Scientist: The target is a SET domain protein from Chloracidobacterium.

Target sequence: MQRHHLCELRRSSIHGWGVFATTFIKARTRIIEYRGERISREEADRRYARKLERTTHTFLFILDEHTVLDGGRFGNLARYINHSCEPNCESLQEASGRVFIEAITDIPPGVELTMDYHLQVADGDPETWRRDYPCFCGAPRCRGTLVGRSLSHSTFSPTCKPPFV

Starting minibinder: QTAEYRYREAIREQAYELIRELVRRGASFVEIVREVRRFVEEKEREYVASGAAPAGTPPDSRRLIPFNYILFPLLR

Co-folded model of the target and the binder:
Amino acid sequence: MQRHHLCELRRSSIHGWGVFATTFIKARTRIIEYRGERISREEADRRYARKLERTTHTFLFILDEHTVLDGGRFGNLARYINHSCEPNCESLQEASGRVFIEAITDIPPGVELTMDYHLQVADGDPETWRRDYPCFCGAPRCRGTLVGRSLSHSTFSPTCKPPFV
Amino acid sequence: QTAEYRYREAIREQAYELIRELVRRGASFVEIVREVRRFVEEKEREYVASGAAPAGTPPDSRRLIPFNYILFPLLR
């Protein structure tokens, strides 16, 4: 079981494994670095071009126009932080390119750490997104989908690749 | 929720409008990333100039509106 001084891995009621506070965490606390491998965009596309499932939890941080952070390789327990439509954490990037998870509210011990993924997909509409990217976070104002608010549904392909060249 | 988070969320909404417009115009990925970076940098300057930033504004190595906060989910 992976541990950090502020949080640990446990079974989640949201999805699979999750990350849980082991102590009280005050708002604005920097909790843990989101670690991973820094790769080119081309390499990221190659790694994830043949994902089988229509719904995927593989997410990447775009650090700049050349560099992507892949938490699936050489990462830490931060990669298990689940989505919520009403999160208690957010990800913040330093100028160095390092990404940290920080509390946006007070988090009691035993509470799951969550962040809003704001997943963007190239195409579809809210009904399609709720089918293909369902959200079970349980928040009172849950969107029903991992897909973020309000990009034009005509703007992206449903292939899980960005529509841009 | 912190005031900083609410501000970043408001900027995220504006950035998504910018991204939609750039996509409609046929902008490349590199162009979109550069335009979003420019947009974020401008919003940070406005925030600092407004006097809303706390006196202990984070060191220069820490961004108020990090680029990845906006574009994190676009690569799927």

All structures and binding outcomes here are computed, not measured.

The first step is Y to V at position 5, in the binder's first helix. If built, would it beat the starting design?

Colleague: Probably not; it is predicted to fall far short. Binder Y5 rests against target E90 and I104, while valine finds no lasting contact. The pose shifts, and binder Q1 and T2 lose contacts too.

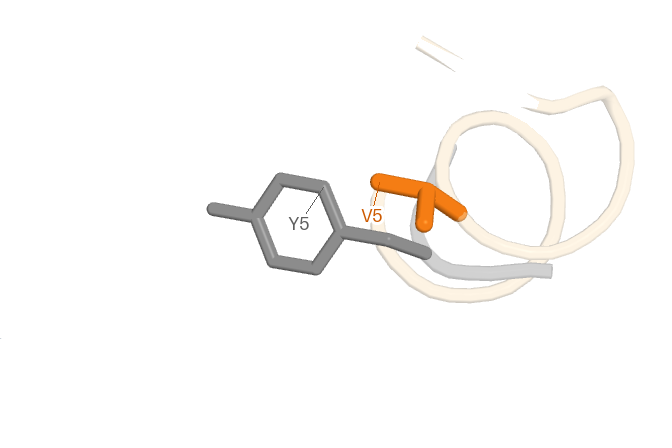
Y to V at position 5, old side chain gray and new orange, with no target residue (otherwise blue) near enough to draw. These views use one predicted model apiece and draw its polar contacts as dashes; some don't hold up in repeat predictions, and the text doesn't count them.

Scientist: Should Y to I at position 16, further along that helix, bind worse?

Colleague: Yes, it is predicted to. Isoleucine keeps the contact with target Q120 and adds S150, but the binder moves and its R34 loses a salt bridge to target E65, which may be the cost.

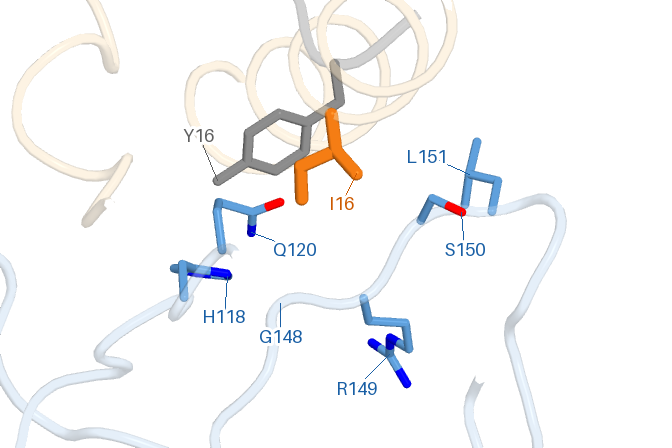
Y to I at position 16, with target Q120, R149 and S150.

Scientist: Where does Y to Q at position 5 stand?

Colleague: Far behind the start, by prediction. No reliable pose emerges, so I can only infer that a flexible amide cannot replace the ring's broad surface against target E90 and I104.

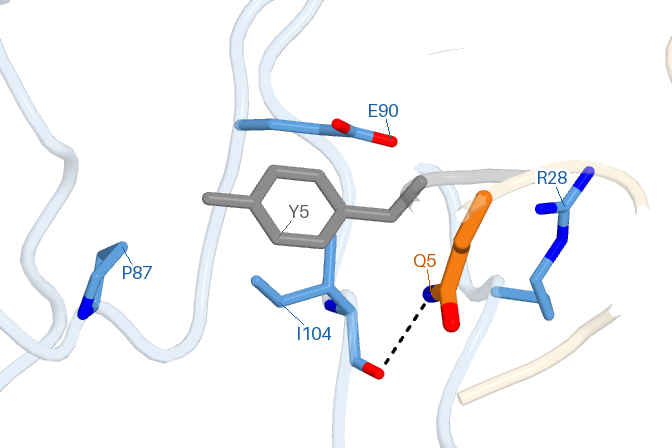
Y to Q at position 5, with target R28, E90 and I104.

Scientist: N to L at position 68, in the binder's C-terminal loop, would impair recognition. True?

Colleague: Not true; predicted recognition improves, and this becomes the working design. Asparagine touches target F61 and Q93, whereas leucine lies among target F59, F61 and Y117, an aromatic patch that plausibly suits a nonpolar side chain. The pose also shifts, with binder R12 now pairing with target E90.

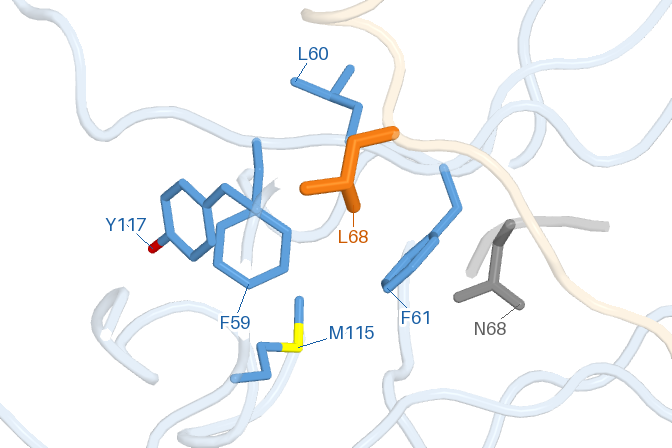
N to L at position 68, with target F59, F61 and Y117.

Scientist: Suppose I order R to Q at position 8 in the first helix, with L to E at position 64 and F to Y at position 67 in the loop. Better or worse?

Colleague: Far worse in the predictions, with no dependable pose. Beforehand, binder R8 forms a salt bridge with target E90, while binder L64 and F67 make backbone hydrogen bonds with target Q93 and I62. No single edit can be blamed.

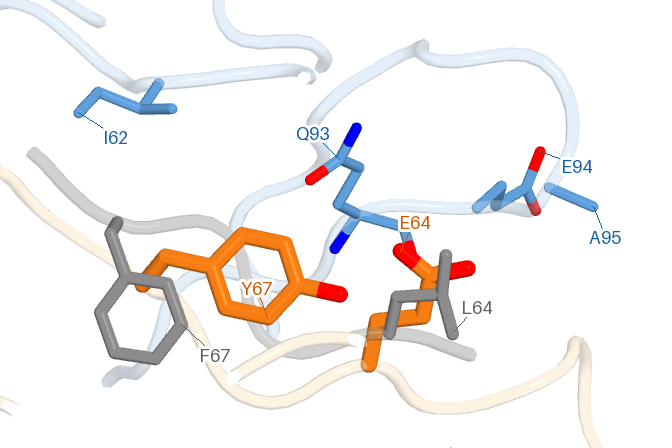
F to Y at position 67 and L to E at position 64, with target I62 and Q93.

Scientist: Would L to Y at position 64 alone hurt the binder's grip?

Colleague: Yes, modelled binding weakens. Leucine lies against target Q93 and pairs with its backbone; tyrosine, in a shifted pose, keeps neither contact. Binder R63 also loses its salt bridge to target E102.

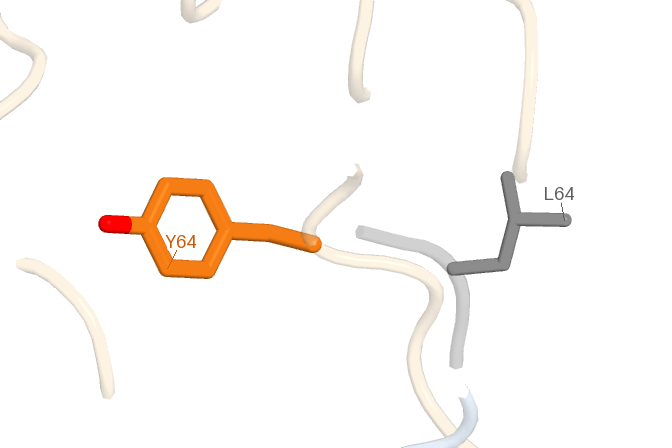
L to Y at position 64, with no target residue near enough to draw.

Scientist: Would a variant with R to H at position 8 beat the working design?

Colleague: Probably not; it is expected to fall short. Arginine reaches target E90 and L92, and histidine holds neither. Being shorter and mostly uncharged, it presumably cannot sustain the salt bridge.

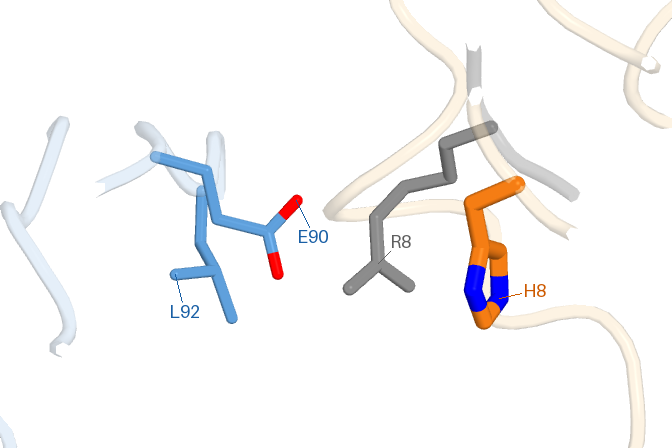
R to H at position 8, with target E90 and L92.

Scientist: Take Q to E at position 14 in the first helix, with Y to L at position 69 and I to V at position 70 in the loop. Should that bind worse?

Colleague: Yes, computed binding is worse. Binder Y69 nestles among target residues including L60, I62 and V68 and hydrogen-bonds to D45; leucine meets target Y117 instead. Valine keeps isoleucine's contact with target L119 and takes over the backbone bond to L60. Glutamate loses glutamine's hold on target F156. These effects cannot be separated here.

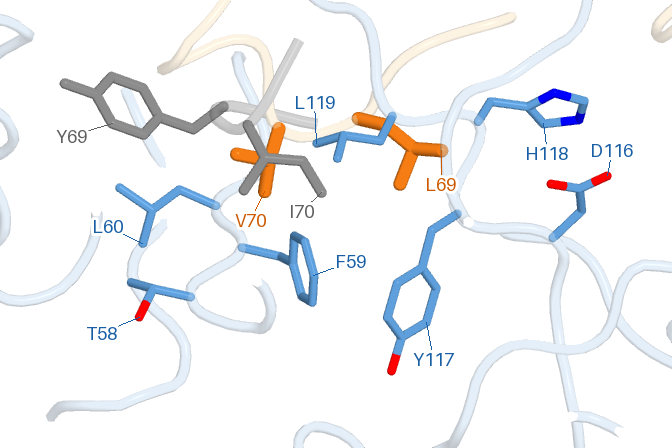
Y to L at position 69 and I to V at position 70, with target L60, Y117 and L119.

Scientist: How does Y to N at position 5 compare with the working design?

Colleague: It is predicted to trail far behind. Asparagine hydrogen-bonds to target R28 and the I104 backbone, but the ring's packing goes, as do binder T2's contacts. With valine and glutamine also faring badly, this site seems to favor a large aromatic.

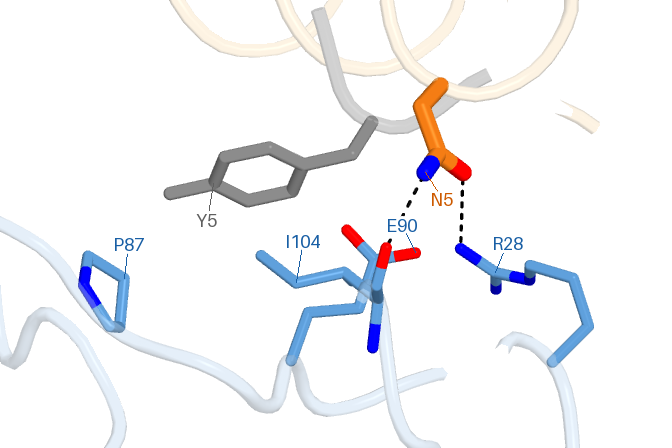
Y to N at position 5, with target R28, E90 and I104.

Scientist: A to R at position 10 and Q to A at position 14 in the first helix, plus V to A at position 30 in the second, would impair recognition. True?

Colleague: Not true; predicted recognition stays about level, and the working design is unchanged. Position 10 only grazes the target either way, and the new alanines still touch target F156 and E65, suggesting tolerant positions.

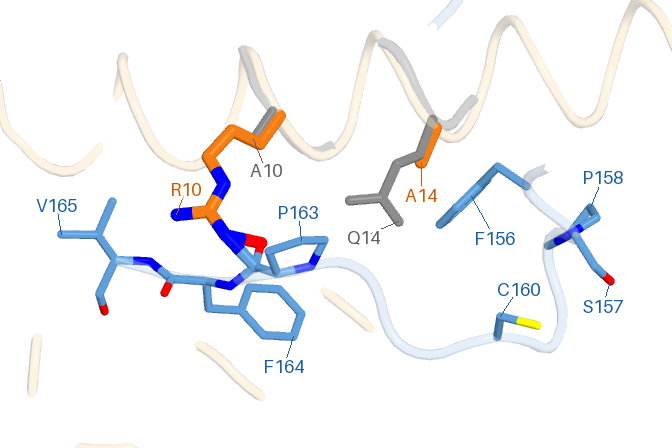
Q to A at position 14 and A to R at position 10, with target F156 and P163.

Scientist: Is binding better or worse with R to T at position 37 in the second helix, plus L to F at positions 68 and 75 in the loop?

Colleague: Much worse, as computed. Threonine loses arginine's hydrogen bonds to target L63 and Q93, and position 75 loses its backbone bond to target R41. Binder F68 keeps target F61 and Y117 but not F59. Any of these could contribute.

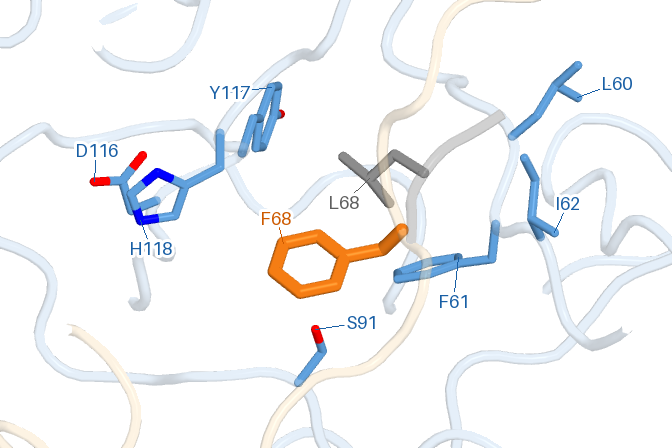
L to F at position 68, with target F61 and Y117.

Scientist: Would E to R at position 4, E to K at position 13 and E to A at position 17, all in the first helix, hurt the grip?

Colleague: Yes, the predicted grip weakens greatly. Binder E4's salt bridge to target R28 disappears, and the lysine sits near target R149; position 17 stays marginal. Placing positive charge beside target arginines is a plausible cause, though no edit is isolated.

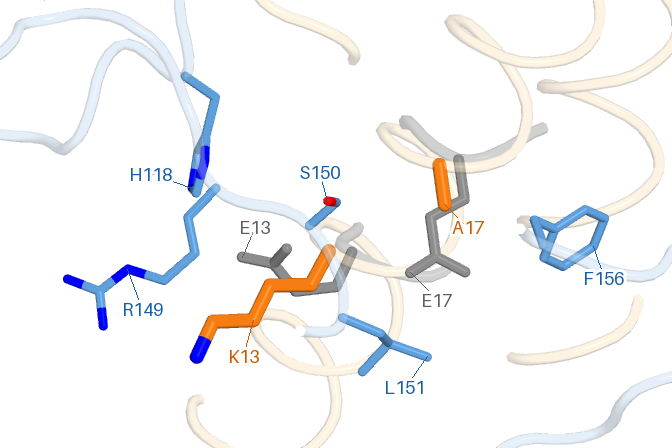
E to K at position 13 and E to A at position 17, with target R149, S150 and L151.

Scientist: Would V to A at position 30, L to N at position 68 and I to Q at position 70 together beat the working design?

Colleague: Probably not; they are predicted to be about even, so these edits are not kept. Alanine and glutamine only skim the target, where their predecessors lean on target E65 and L119. Asparagine retains just F59 of the target's aromatic patch. The contacts don't explain the tie, but leucine evidently isn't essential in every context.

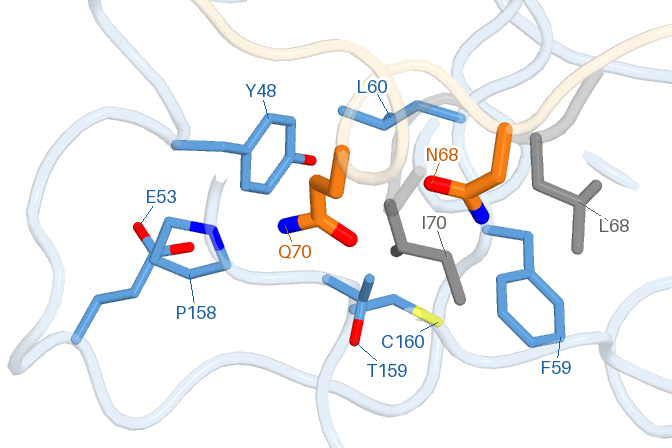
I to Q at position 70 and L to N at position 68, with target F59 and L60.

Scientist: Should Y to L at position 69, on its own, bind worse?

Colleague: Yes, that is the prediction. The backbone bond to target L60 survives, but tyrosine's packing and its hydrogen bond to target D45 vanish. The site appears to suit a ring with a polar tip.

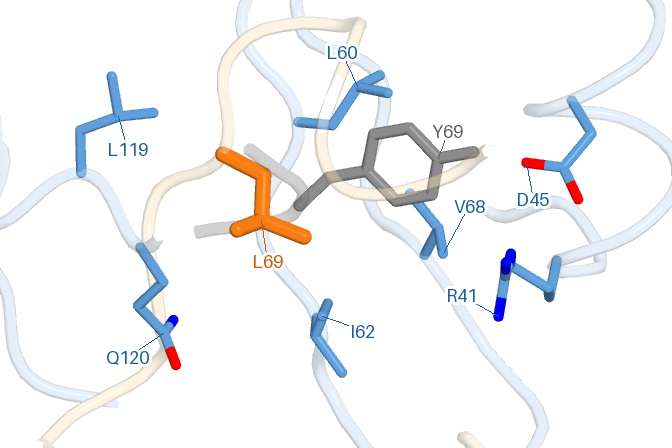
Y to L at position 69, with target D45, L60, I62 and V68.

Scientist: Where does V to K at position 33, in the second helix, stand?

Colleague: Far behind in the predictions, without a trustworthy pose. Valine fits against target I62, D64 and E65. Those acids might seem inviting for lysine, but the spot may be too snug for a long, charged chain.

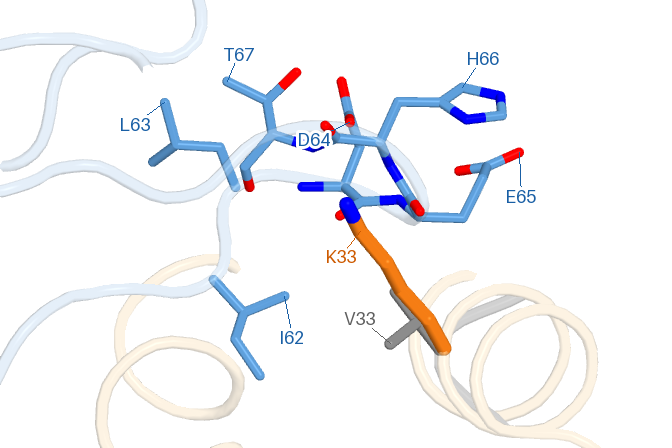
V to K at position 33, laid onto the earlier pose, with target I62, D64 and E65.

Scientist: E to D at position 4, L to N at position 68 and I to G at position 70 would impair recognition. True?

Colleague: True, and severely, by prediction. The shorter aspartate loses the bridge to target R28, asparagine gives up target F61 while bonding to the Y117 backbone, and glycine merely brushes target L119. Since an earlier combination tolerates N68, I suspect the other edits, without knowing which.

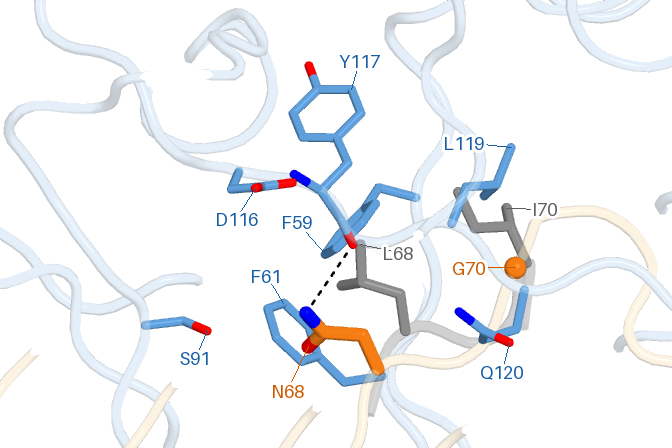
L to N at position 68 and I to G at position 70, with target F59, Y117 and L119.

Scientist: Suppose I order L to Y at position 64, P to V at position 66 and L to E at position 71, all in the loop. Better or worse?

Colleague: Better; predicted binding improves, and all three enter the working design. Tyrosine keeps the backbone bond to target Q93, valine occupies proline's site around target F61, L92 and V99, and position 71 moves from target L119 and Q120 to H118. Valine favors extended backbones, which might help the loop lie along the target, but no edit can take the credit. Y64 alone fares worse, so context matters.

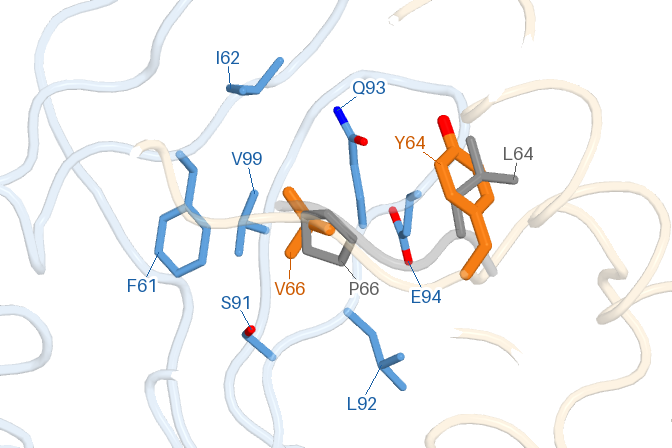
P to V at position 66 and L to Y at position 64, with target F61, L92, Q93 and V99.

Scientist: Would I to P at position 65, in the same loop, hurt the grip?

Colleague: Yes, it is expected to weaken binding. Both residues make only glancing contact near target L92, but the pose shifts and binder I70 loses target H57, L119 and Q120. Proline's constrained backbone may misalign the loop.

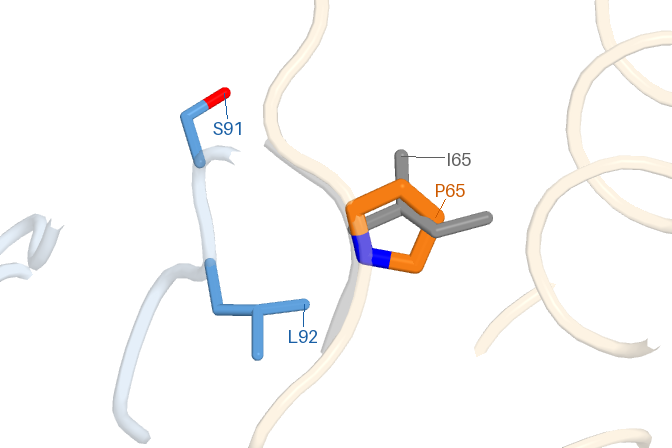
I to P at position 65, with target S91 and L92.

Scientist: Which design is best overall?

Colleague: The one with N to L at position 68, L to Y at position 64, P to V at position 66 and L to E at position 71. It is predicted to bind far better than the start, with a confidently modelled interface.

Final sequence: QTAEYRYREAIREQAYELIRELVRRGASFVEIVREVRRFVEEKEREYVASGAAPAGTPPDSRRYIVFLYIEFPLLR

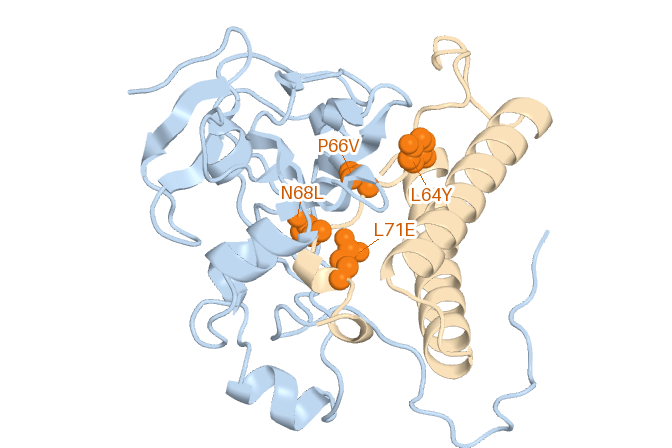
The final complex, target pale blue and binder pale orange, with side chains that differ from the start as orange spheres.

Scientist: What does this target want from a binder?

Colleague: In the first helix, the predictions favor glutamate at position 4 for target R28, tyrosine at 5 against target E90 and I104, and arginine at 8 for target E90. In the second, they favor compact, nonpolar valine at 33, and possibly arginine at 37.

They also favor a loop whose backbone pairs with target Q93, I62, L60 and Q120. It carries nonpolar side chains at 66 and 68 around target F61, and tyrosine at 69 to pack and reach target D45. Binder positions 10, 14 and 30 look more forgiving.

The predictions argue against smaller residues at 5, 8 or 69, lysine at 33, proline at 65, and probably positive charges facing target R28 and R149.